Designing a minibinder against a 4Fe-4S ferredoxin-type protein

The target was a 4Fe-4S ferredoxin-type domain-containing protein, a family known for iron-sulfur clusters that carry electrons. The site examined here spanned strands, loops and helical surface.

Target sequence: MGAYGLLIDYEFCTGCQSCEVACKEEHRIPVGQWGIHLLDDGPWECSDGKFNWNKIPVPTRLCDLCAERTAKGKQPSCVHHCLAGVMQYGPVEELARELAEKPNQVLFAPKPYRY

Starting binder, a helical protein of 94 residues: SPRVRAEFVDFIIDVLEGNYDSEVFQRFSEEDKALIREYASSRDGRLFLLQMRAYFQVTDFEDAEEARRTMREFLRRFESGSLSSYDLALRILQ

Folding the sequences together gives this model.
Amino acid sequence: MGAYGLLIDYEFCTGCQSCEVACKEEHRIPVGQWGIHLLDDGPWECSDGKFNWNKIPVPTRLCDLCAERTAKGKQPSCVHHCLAGVMQYGPVEELARELAEKPNQVLFAPKPYRY
Amino acid sequence: SPRVRAEFVDFIIDVLEGNYDSEVFQRFSEEDKALIREYASSRDGRLFLLQMRAYFQVTDFEDAEEARRTMREFLRRFESGSLSSYDLALRILQ
Repeated sequence: MGAYGLLIDYEFCTGCQSCEVACKEEHRIPVGQWGIHLLDDGPWECSDGKFNWNKIPVPTRLCDLCAERTAKGKQPSCVHHCLAGVMQYGPVEELARELAEKPNQVLFAPKPYRY
Repeated sequence: SPRVRAEFVDFIIDVLEGNYDSEVFQRFSEEDKALIREYASSRDGRLFLLQMRAYFQVTDFEDAEEARRTMREFLRRFESGSLSSYDLALRILQ
């Protein structure tokens, strides 16, 4: 198993949009499209009376795991620029083990669609 | 079919953003629509929807009927507890 992926901990994202901007710059993605895009997660009221209102970075169909950067041994641009540190890049098997230990995350293995 | 994959992947995003206007959504039964709305409204359900999207992103479906059938199966198995977000993550390990 040689596949790589992203593991995203959506609970702690601050919504700063650094991942969106970094990805657009790296890949020259046009206005109105994203390689990774922030979604609203909420609002809804939790059982303790607090609201859940987070942002969730989600890789789109345009994500290629920054193939050029990672071929040079660098992290994907979105991972490198994530100030909250909610994204991990690595072999999918290792990420799946991490997910088992902290299940409030999403494992993503992008397969970019090319037109 | 990449087009079918794209439609269902985008549909899951629409639901997570509260948009239920998709033709994909409209073709589900009322019972399945209720499950989708319920999952979009809870932390565990939204986690599952995101993980299902990740699965659909790497899966090739012959047509929309196959994709819808697969999604219905996952929705029902999550409800019953026979398929978890972790189980779906493991299926990505092709």

All structures and binding effects described here came from computation rather than measurement. Each variant was made from the best design so far, called the template, and compared with it. Mutations always refer to the binder.

Variant 1. Asp10→Glu and Gln57→Asn changed side-chain lengths in the first and fourth helices of the starting design, which had no reliable placement on the target. The variant underperformed in silico and was dropped. Its placement was uncertain too, so contacts could not explain the difference.

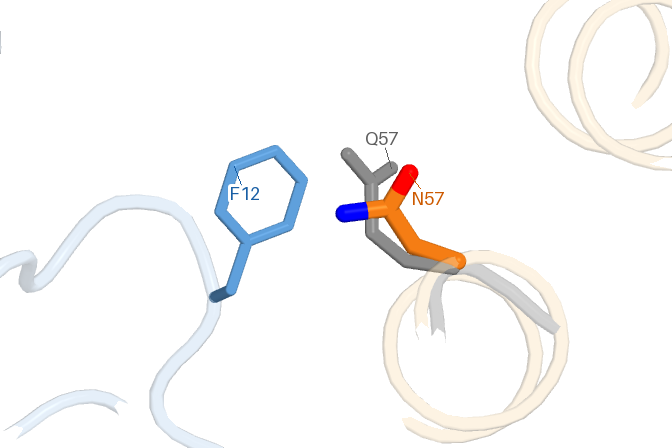
Gln57→Asn near the target's Phe12, with the old binder laid onto the new pose, the old side chain gray, the new one orange and target residues blue. The close-ups each come from a single predicted structure, whose polar contacts are dashed; a bond that most other predictions lack is treated as absent in the text.

Variant 2. Pro2→Asp and Ala6→Gly altered the first helix, where no contacts could yet be assigned. The modelled interaction got stronger, and this became the template. A credible pose emerged, with Asp2 against the target's Tyr113 and Gly6 making no consistent contact. Either mutation may have helped the helix settle.

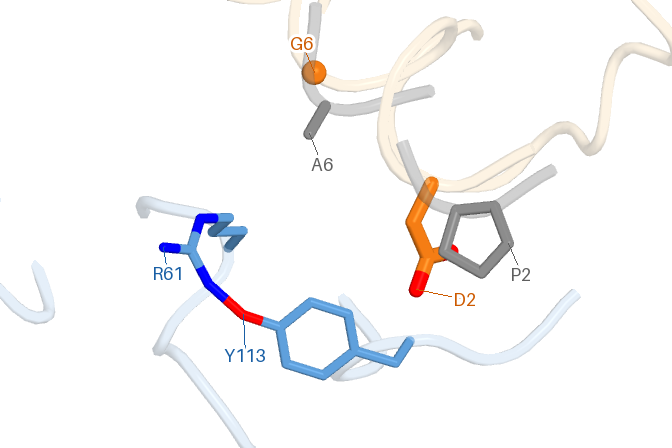
Pro2→Asp and Ala6→Gly, with the target's Arg61 and Tyr113.

Variant 3. Ser41→Glu changed a third-helix residue that grazed the target's Glu45, Cys46 and Ser47, while Leu50→Met changed a fourth-helix residue packed against its Tyr10, Ile56 and Val106. The variant underperformed badly in silico and no longer docked reliably. Charge repulsion from Glu41 or a poor fit of the longer methionine could have been responsible.

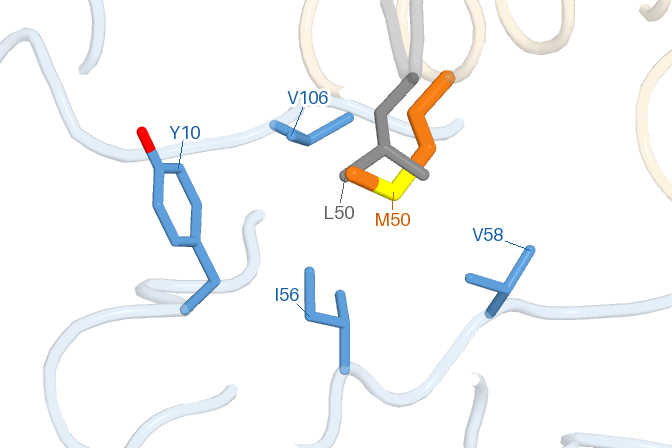
Leu50→Met, with the target's Tyr10, Ile56, Val58 and Val106.

Variant 4. Arg53→Ile and Val58→Ala both lay in the fourth helix. The arginine had hydrogen-bonded to the target's Pro59 backbone, and the valine had skimmed its Ala109, Pro110 and Lys111. The pair outperformed the template in silico and was kept. Ile53 packed on the target's Val58 and Ala58 on its Ala109, while the binder's Arg5, Asp10 and Ile13 gained contacts. Compact nonpolar side chains probably suited this surface, though some packing by the binder's Leu47 and Ala89 was lost.

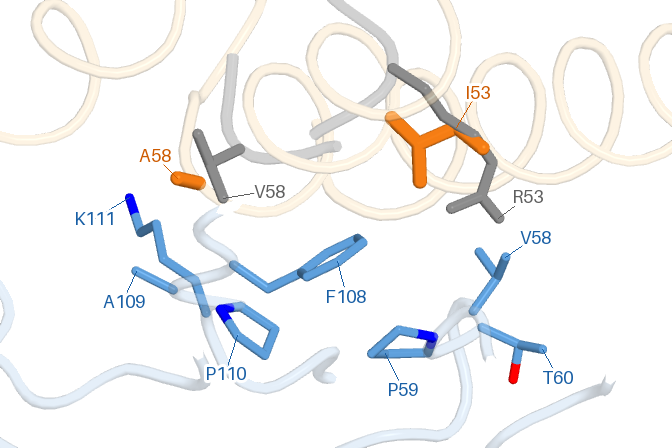
Arg53→Ile and Val58→Ala, with the target's Val58 to Thr60 and Phe108 to Lys111.

Variant 5. Ile13→Lys, Gln57→Lys and Tyr86→Asn touched three helices. Ile13 had packed on the target's Leu39, Val58 and Thr60, Gln57 had hydrogen-bonded to its backbone at Pro59, Thr60 and Lys111, and Tyr86 had covered its Leu99 and Ala100. The modelled interaction got much weaker. No dependable pose remained, plausibly because charged or polar groups now faced nonpolar patches.

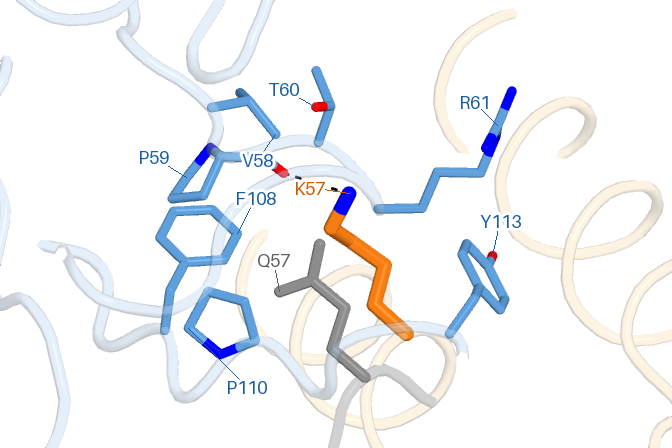
Gln57→Lys, with the target's Val58 to Arg61, Phe108, Pro110 and Tyr113.

Variant 6. Ile13→Gln came with Ala89→Pro and Ile92→Phe, at sixth-helix positions that lightly touched the target's Leu107 and, respectively, its Leu99 and Ala109. This variant greatly underperformed in silico, and its placement became uncertain. Proline can disrupt a helix and glutamine packs poorly on hydrocarbon, but no cause was isolated.

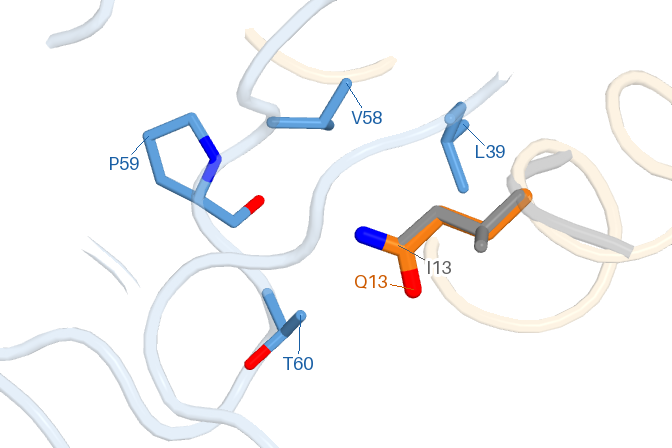
Ile13→Gln laid onto the template's pose, with the target's Leu39 and Val58 to Thr60.

Variant 7. Ala58→Gly removed a methyl group resting on the target's Ala109, and Leu90→Phe enlarged a sixth-helix residue at the edge of its Ala96. The modelled interaction weakened sharply. Gly58 only brushed the target, Phe90 found no stable partner, and the binder's Arg5 and Arg46 lost a hydrogen bond and a salt bridge, respectively. The missing methyl may have loosened the fit.

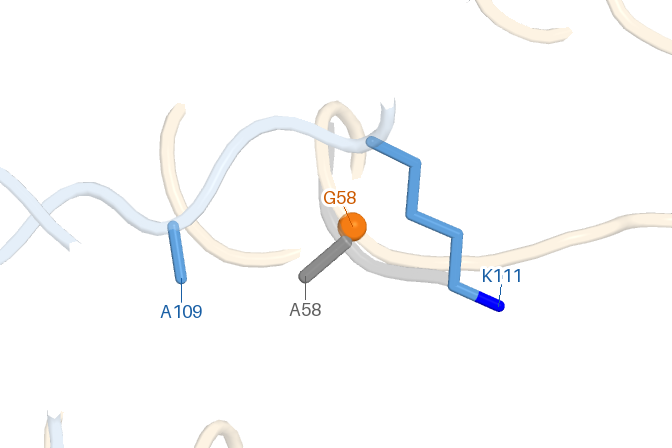
Ala58→Gly, with the target's Ala109 and Lys111.

Variant 8. Asp2→Ile and Val9→Asp replaced a residue packed on the target's Tyr113 and one grazing its Thr60 and Arg61. The modelled interaction was essentially unchanged, and the template stayed. Ile2 glanced off the target's Arg114 and Asp9 off its Arg61, without a salt bridge. Both positions appeared peripheral.

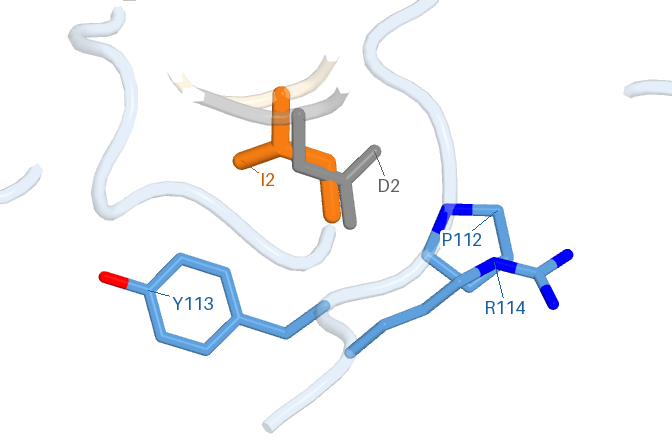
Asp2→Ile, with the target's Pro112, Tyr113 and Arg114.

Variant 9. Leu93→Ile moved the branch point of a sixth-helix side chain lying on the target's Val92, Glu93 and Ala96. The variant matched the template in silico and was not adopted. Ile93 kept only the contact with the target's Val92, suggesting some latitude in shape here.

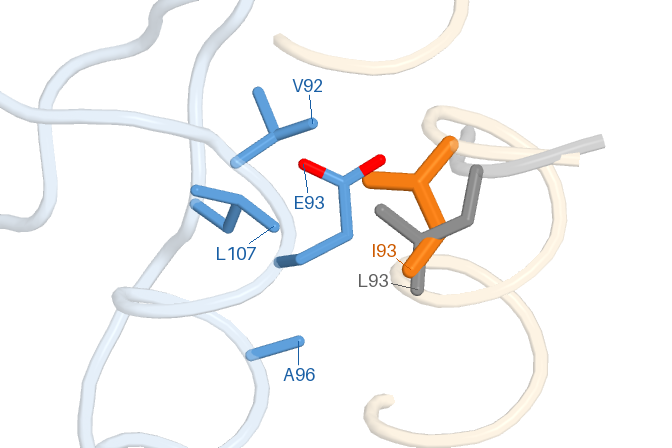
Leu93→Ile, with the target's Val92, Glu93, Ala96 and Leu107.

Variant 10. Arg5→His, Ile13→Leu and Arg43→Ile were combined. Arg5 had hydrogen-bonded to the target's Lys111 and Pro112 backbone, Ile13 had sat on its Leu39, Val58 and Thr60, and Arg43 had lain against its Trp44. The variant underperformed in silico. His5 merely brushed the target's Tyr113, Leu13 retained only its Val58, and Ile43 had no lasting contact. The shorter replacements probably lacked arginine's reach.

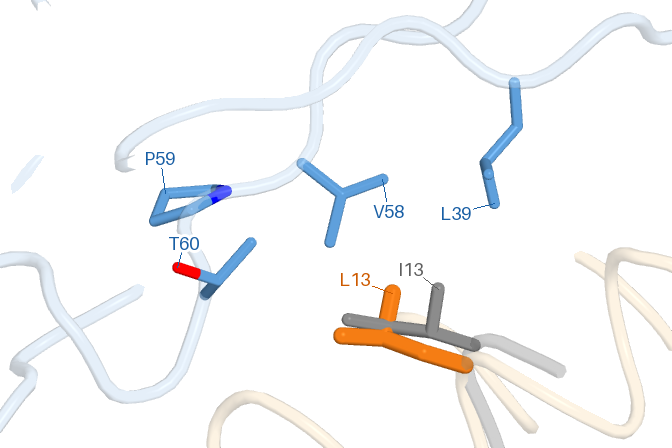
Ile13→Leu, with the target's Leu39 and Val58 to Thr60.

Variant 11. Gln57→Tyr and Ala58→Tyr put rings where the glutamine had bonded to the target's backbone and the alanine had met its Ala109. The modelled interaction got far weaker. Tyr57 still bonded to the target's Pro59 and Thr60 and packed on its Phe108, while Tyr58 still met its Ala109. However, the binder's Arg5 and Asp60 lost their bonds to the target's Lys111, so the added bulk may have displaced neighbors.

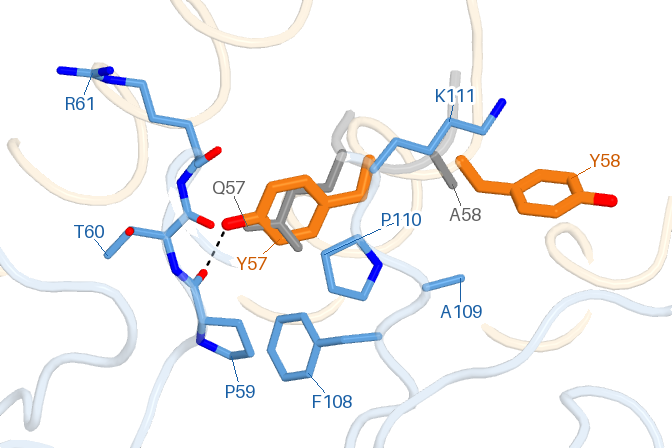
Gln57→Tyr and Ala58→Tyr, with the target's Pro59 to Arg61 and Phe108 to Lys111.

Variant 12. Ala54→Gly trimmed a fourth-helix residue packed on the target's Phe108. It outperformed the template in silico and replaced it. Gly54 made little contact itself, but the binder's Ile53 and Gln57 now packed on that ring, although Gln57 lost some hydrogen bonding. Removing the methyl probably made room for these neighbors.

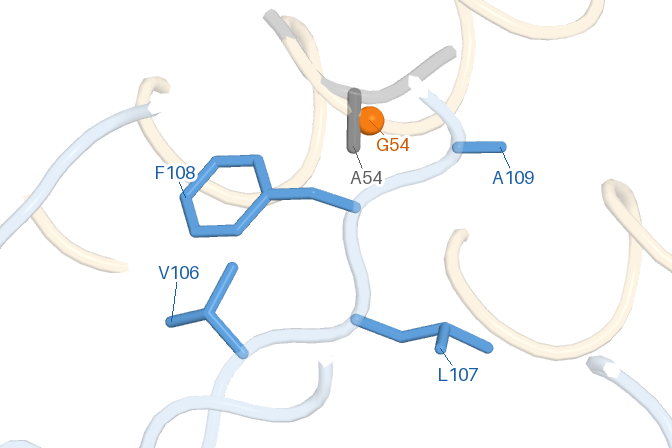
Ala54→Gly, with the target's Val106 to Ala109.

Variant 13. Leu16→Ser, Leu50→Ala and Leu90→Phe replaced leucines that had, respectively, packed on the target's Leu39, packed on its Ile56 and Val106, and grazed its Ala96. The modelled interaction got stronger, and all three were carried forward. Ser16 scarcely reached the target, Ala50 still met its Ile56, and Phe90 covered its Ala96, Leu99 and Ala100. The binder's Gly6 backbone also bonded to the target's Arg61. Phe90 had found no partner in variant 7, so its fit probably depended on the surrounding residues.

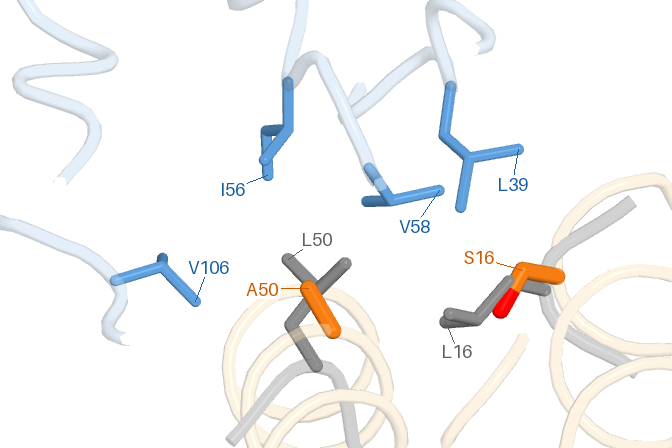
Leu50→Ala and Leu16→Ser, with the target's Leu39, Ile56, Val58 and Val106.

Variant 14. Asp10→Phe, Ser42→Ala and Leu47→Glu changed residues that had, respectively, formed a salt bridge with the target's Arg61, skimmed its Asp41 and Trp44, and packed on its Tyr10. The variant underperformed severely in silico and could not be placed reliably. Losing the ion pair and putting a charge at a packing position were both plausible causes.

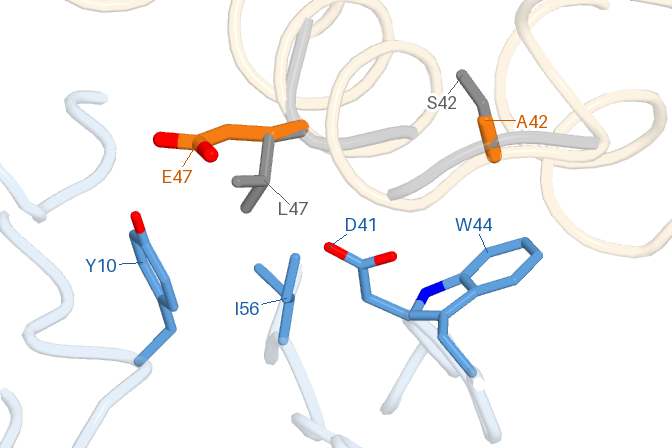
Leu47→Glu and Ser42→Ala laid onto the template's pose, with the target's Tyr10, Asp41, Trp44 and Ile56.

Variant 15. Ser41→Trp enlarged a residue just touching the target's Trp44, and Arg43→Gln shortened one that packed on that ring and hydrogen-bonded to the target's Asn52. The modelled interaction got weaker. Trp41 added no real packing, and Gln43 kept the ring contact but lost the hydrogen bond, which may explain the decline.

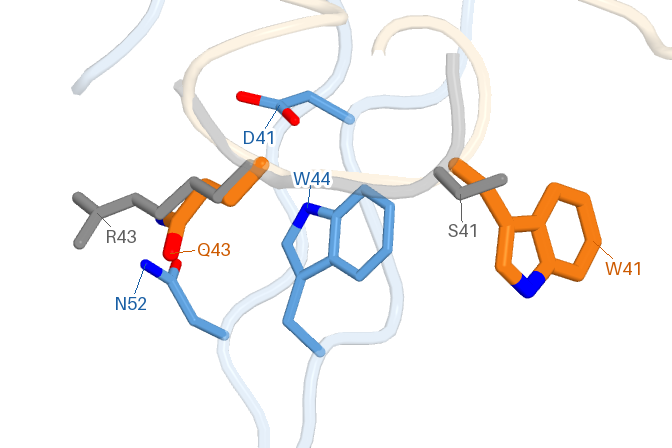
Arg43→Gln and Ser41→Trp, with the target's Asp41, Trp44 and Asn52.

Variant 16. Ile13→Gln and Leu47→Ser made two residues polar, the first packed on the target's Val58 and Thr60 and the second on its Tyr10. In silico, the pair underperformed by a wide margin. Gln13 held only the target's Thr60, Ser47 barely reached the surface, and the binder's Arg5 and Gly6 lost hydrogen bonds. Reduced nonpolar packing likely let the first helix shift.

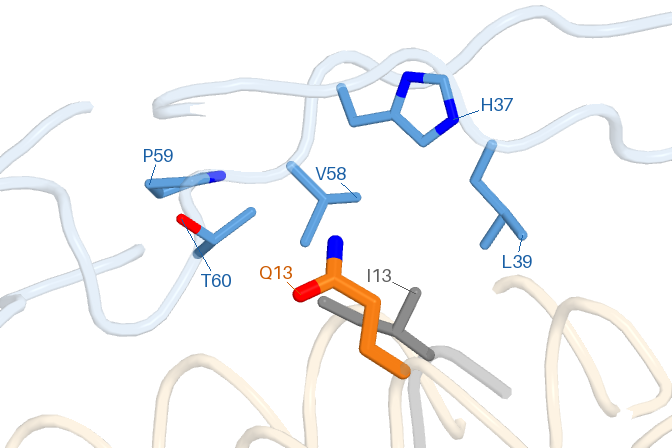
Ile13→Gln, with the target's His37, Leu39 and Val58 to Thr60.

Variant 17. Gly6→Lys, Glu7→Trp and Val9→Met added bulk to the first helix. Gly6 had bonded through its backbone to the target's Arg61, which the other two only grazed. The modelled interaction weakened greatly, leaving no trustworthy pose. Crowding, or repulsion between Lys6 and that arginine, may have prevented close approach.

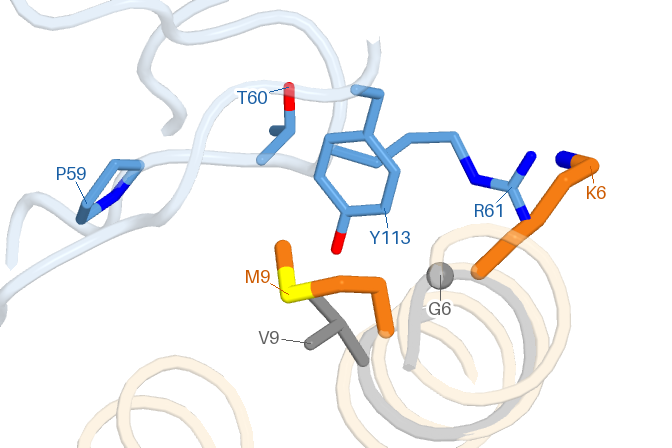
Gly6→Lys and Val9→Met laid onto the template's pose, with the target's Pro59 to Arg61 and Tyr113.

Variant 18. Gln57→Arg replaced a residue that packed on the target's Pro59 and Pro110 and hydrogen-bonded to its Pro59 and Lys111 backbone. This single mutation underperformed drastically in silico, and the pose became unreliable. Every variant changing this glutamine had fared worse, suggesting that the spot suited a neutral amide of just this length.

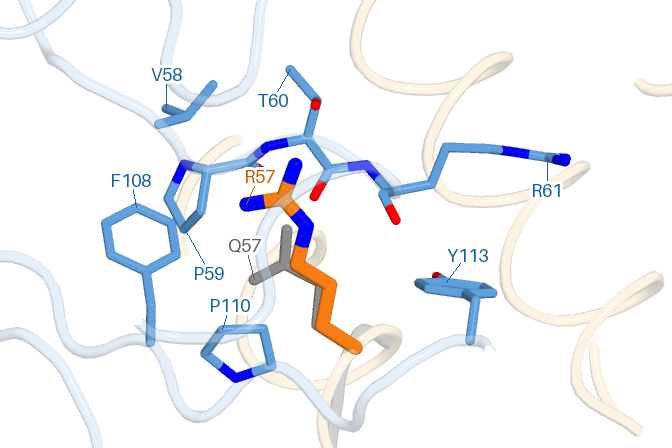
Gln57→Arg laid onto the template's pose, with the target's Val58 to Arg61, Phe108, Pro110 and Tyr113.

The best design was variant 13, carrying Pro2→Asp, Ala6→Gly, Leu16→Ser, Leu50→Ala, Arg53→Ile, Ala54→Gly, Val58→Ala and Leu90→Phe. It far outperformed the start in silico and had a confidently predicted interface.

Final sequence: SDRVRGEFVDFIIDVSEGNYDSEVFQRFSEEDKALIREYASSRDGRLFLAQMIGYFQATDFEDAEEARRTMREFLRRFESGSLSSYDLAFRILQ

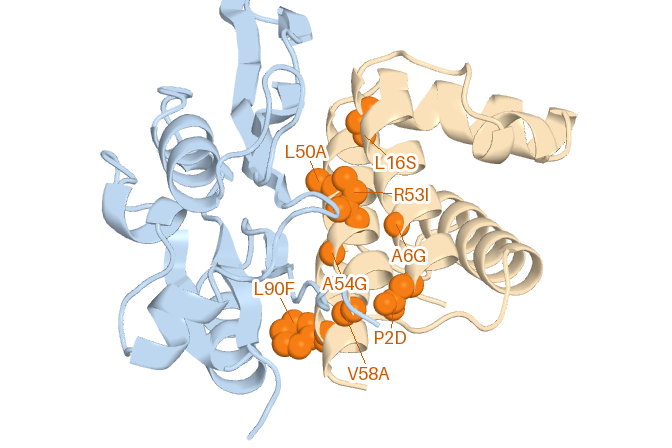
The final complex, with the target pale blue, the binder pale orange and side chains that differ from the start as orange spheres.

The predictions favored a binder with Gln57 against the target's Pro59 backbone, and small residues at binder positions 50, 54 and 58. Glycine suited position 54, beside the target's Phe108, whereas alanine suited 58. Nonpolar packing came from Ile13 and Ile53 on the target's Val58, Leu47 on its Tyr10, and Tyr86, Phe90 and Leu93 along its helix from Val92 to Ala100.

Around this core, the models favored Gly6 and Asp10 facing the target's Arg61, Asp60 paired with its Lys111, and long arginines at binder positions 5 and 43 reaching its Pro112 backbone and Asn52. They argued against replacing the binder's Gln57 and, less directly because mutations came in groups, against polar residues at its positions 13 and 47 or bulk at 6 and 58.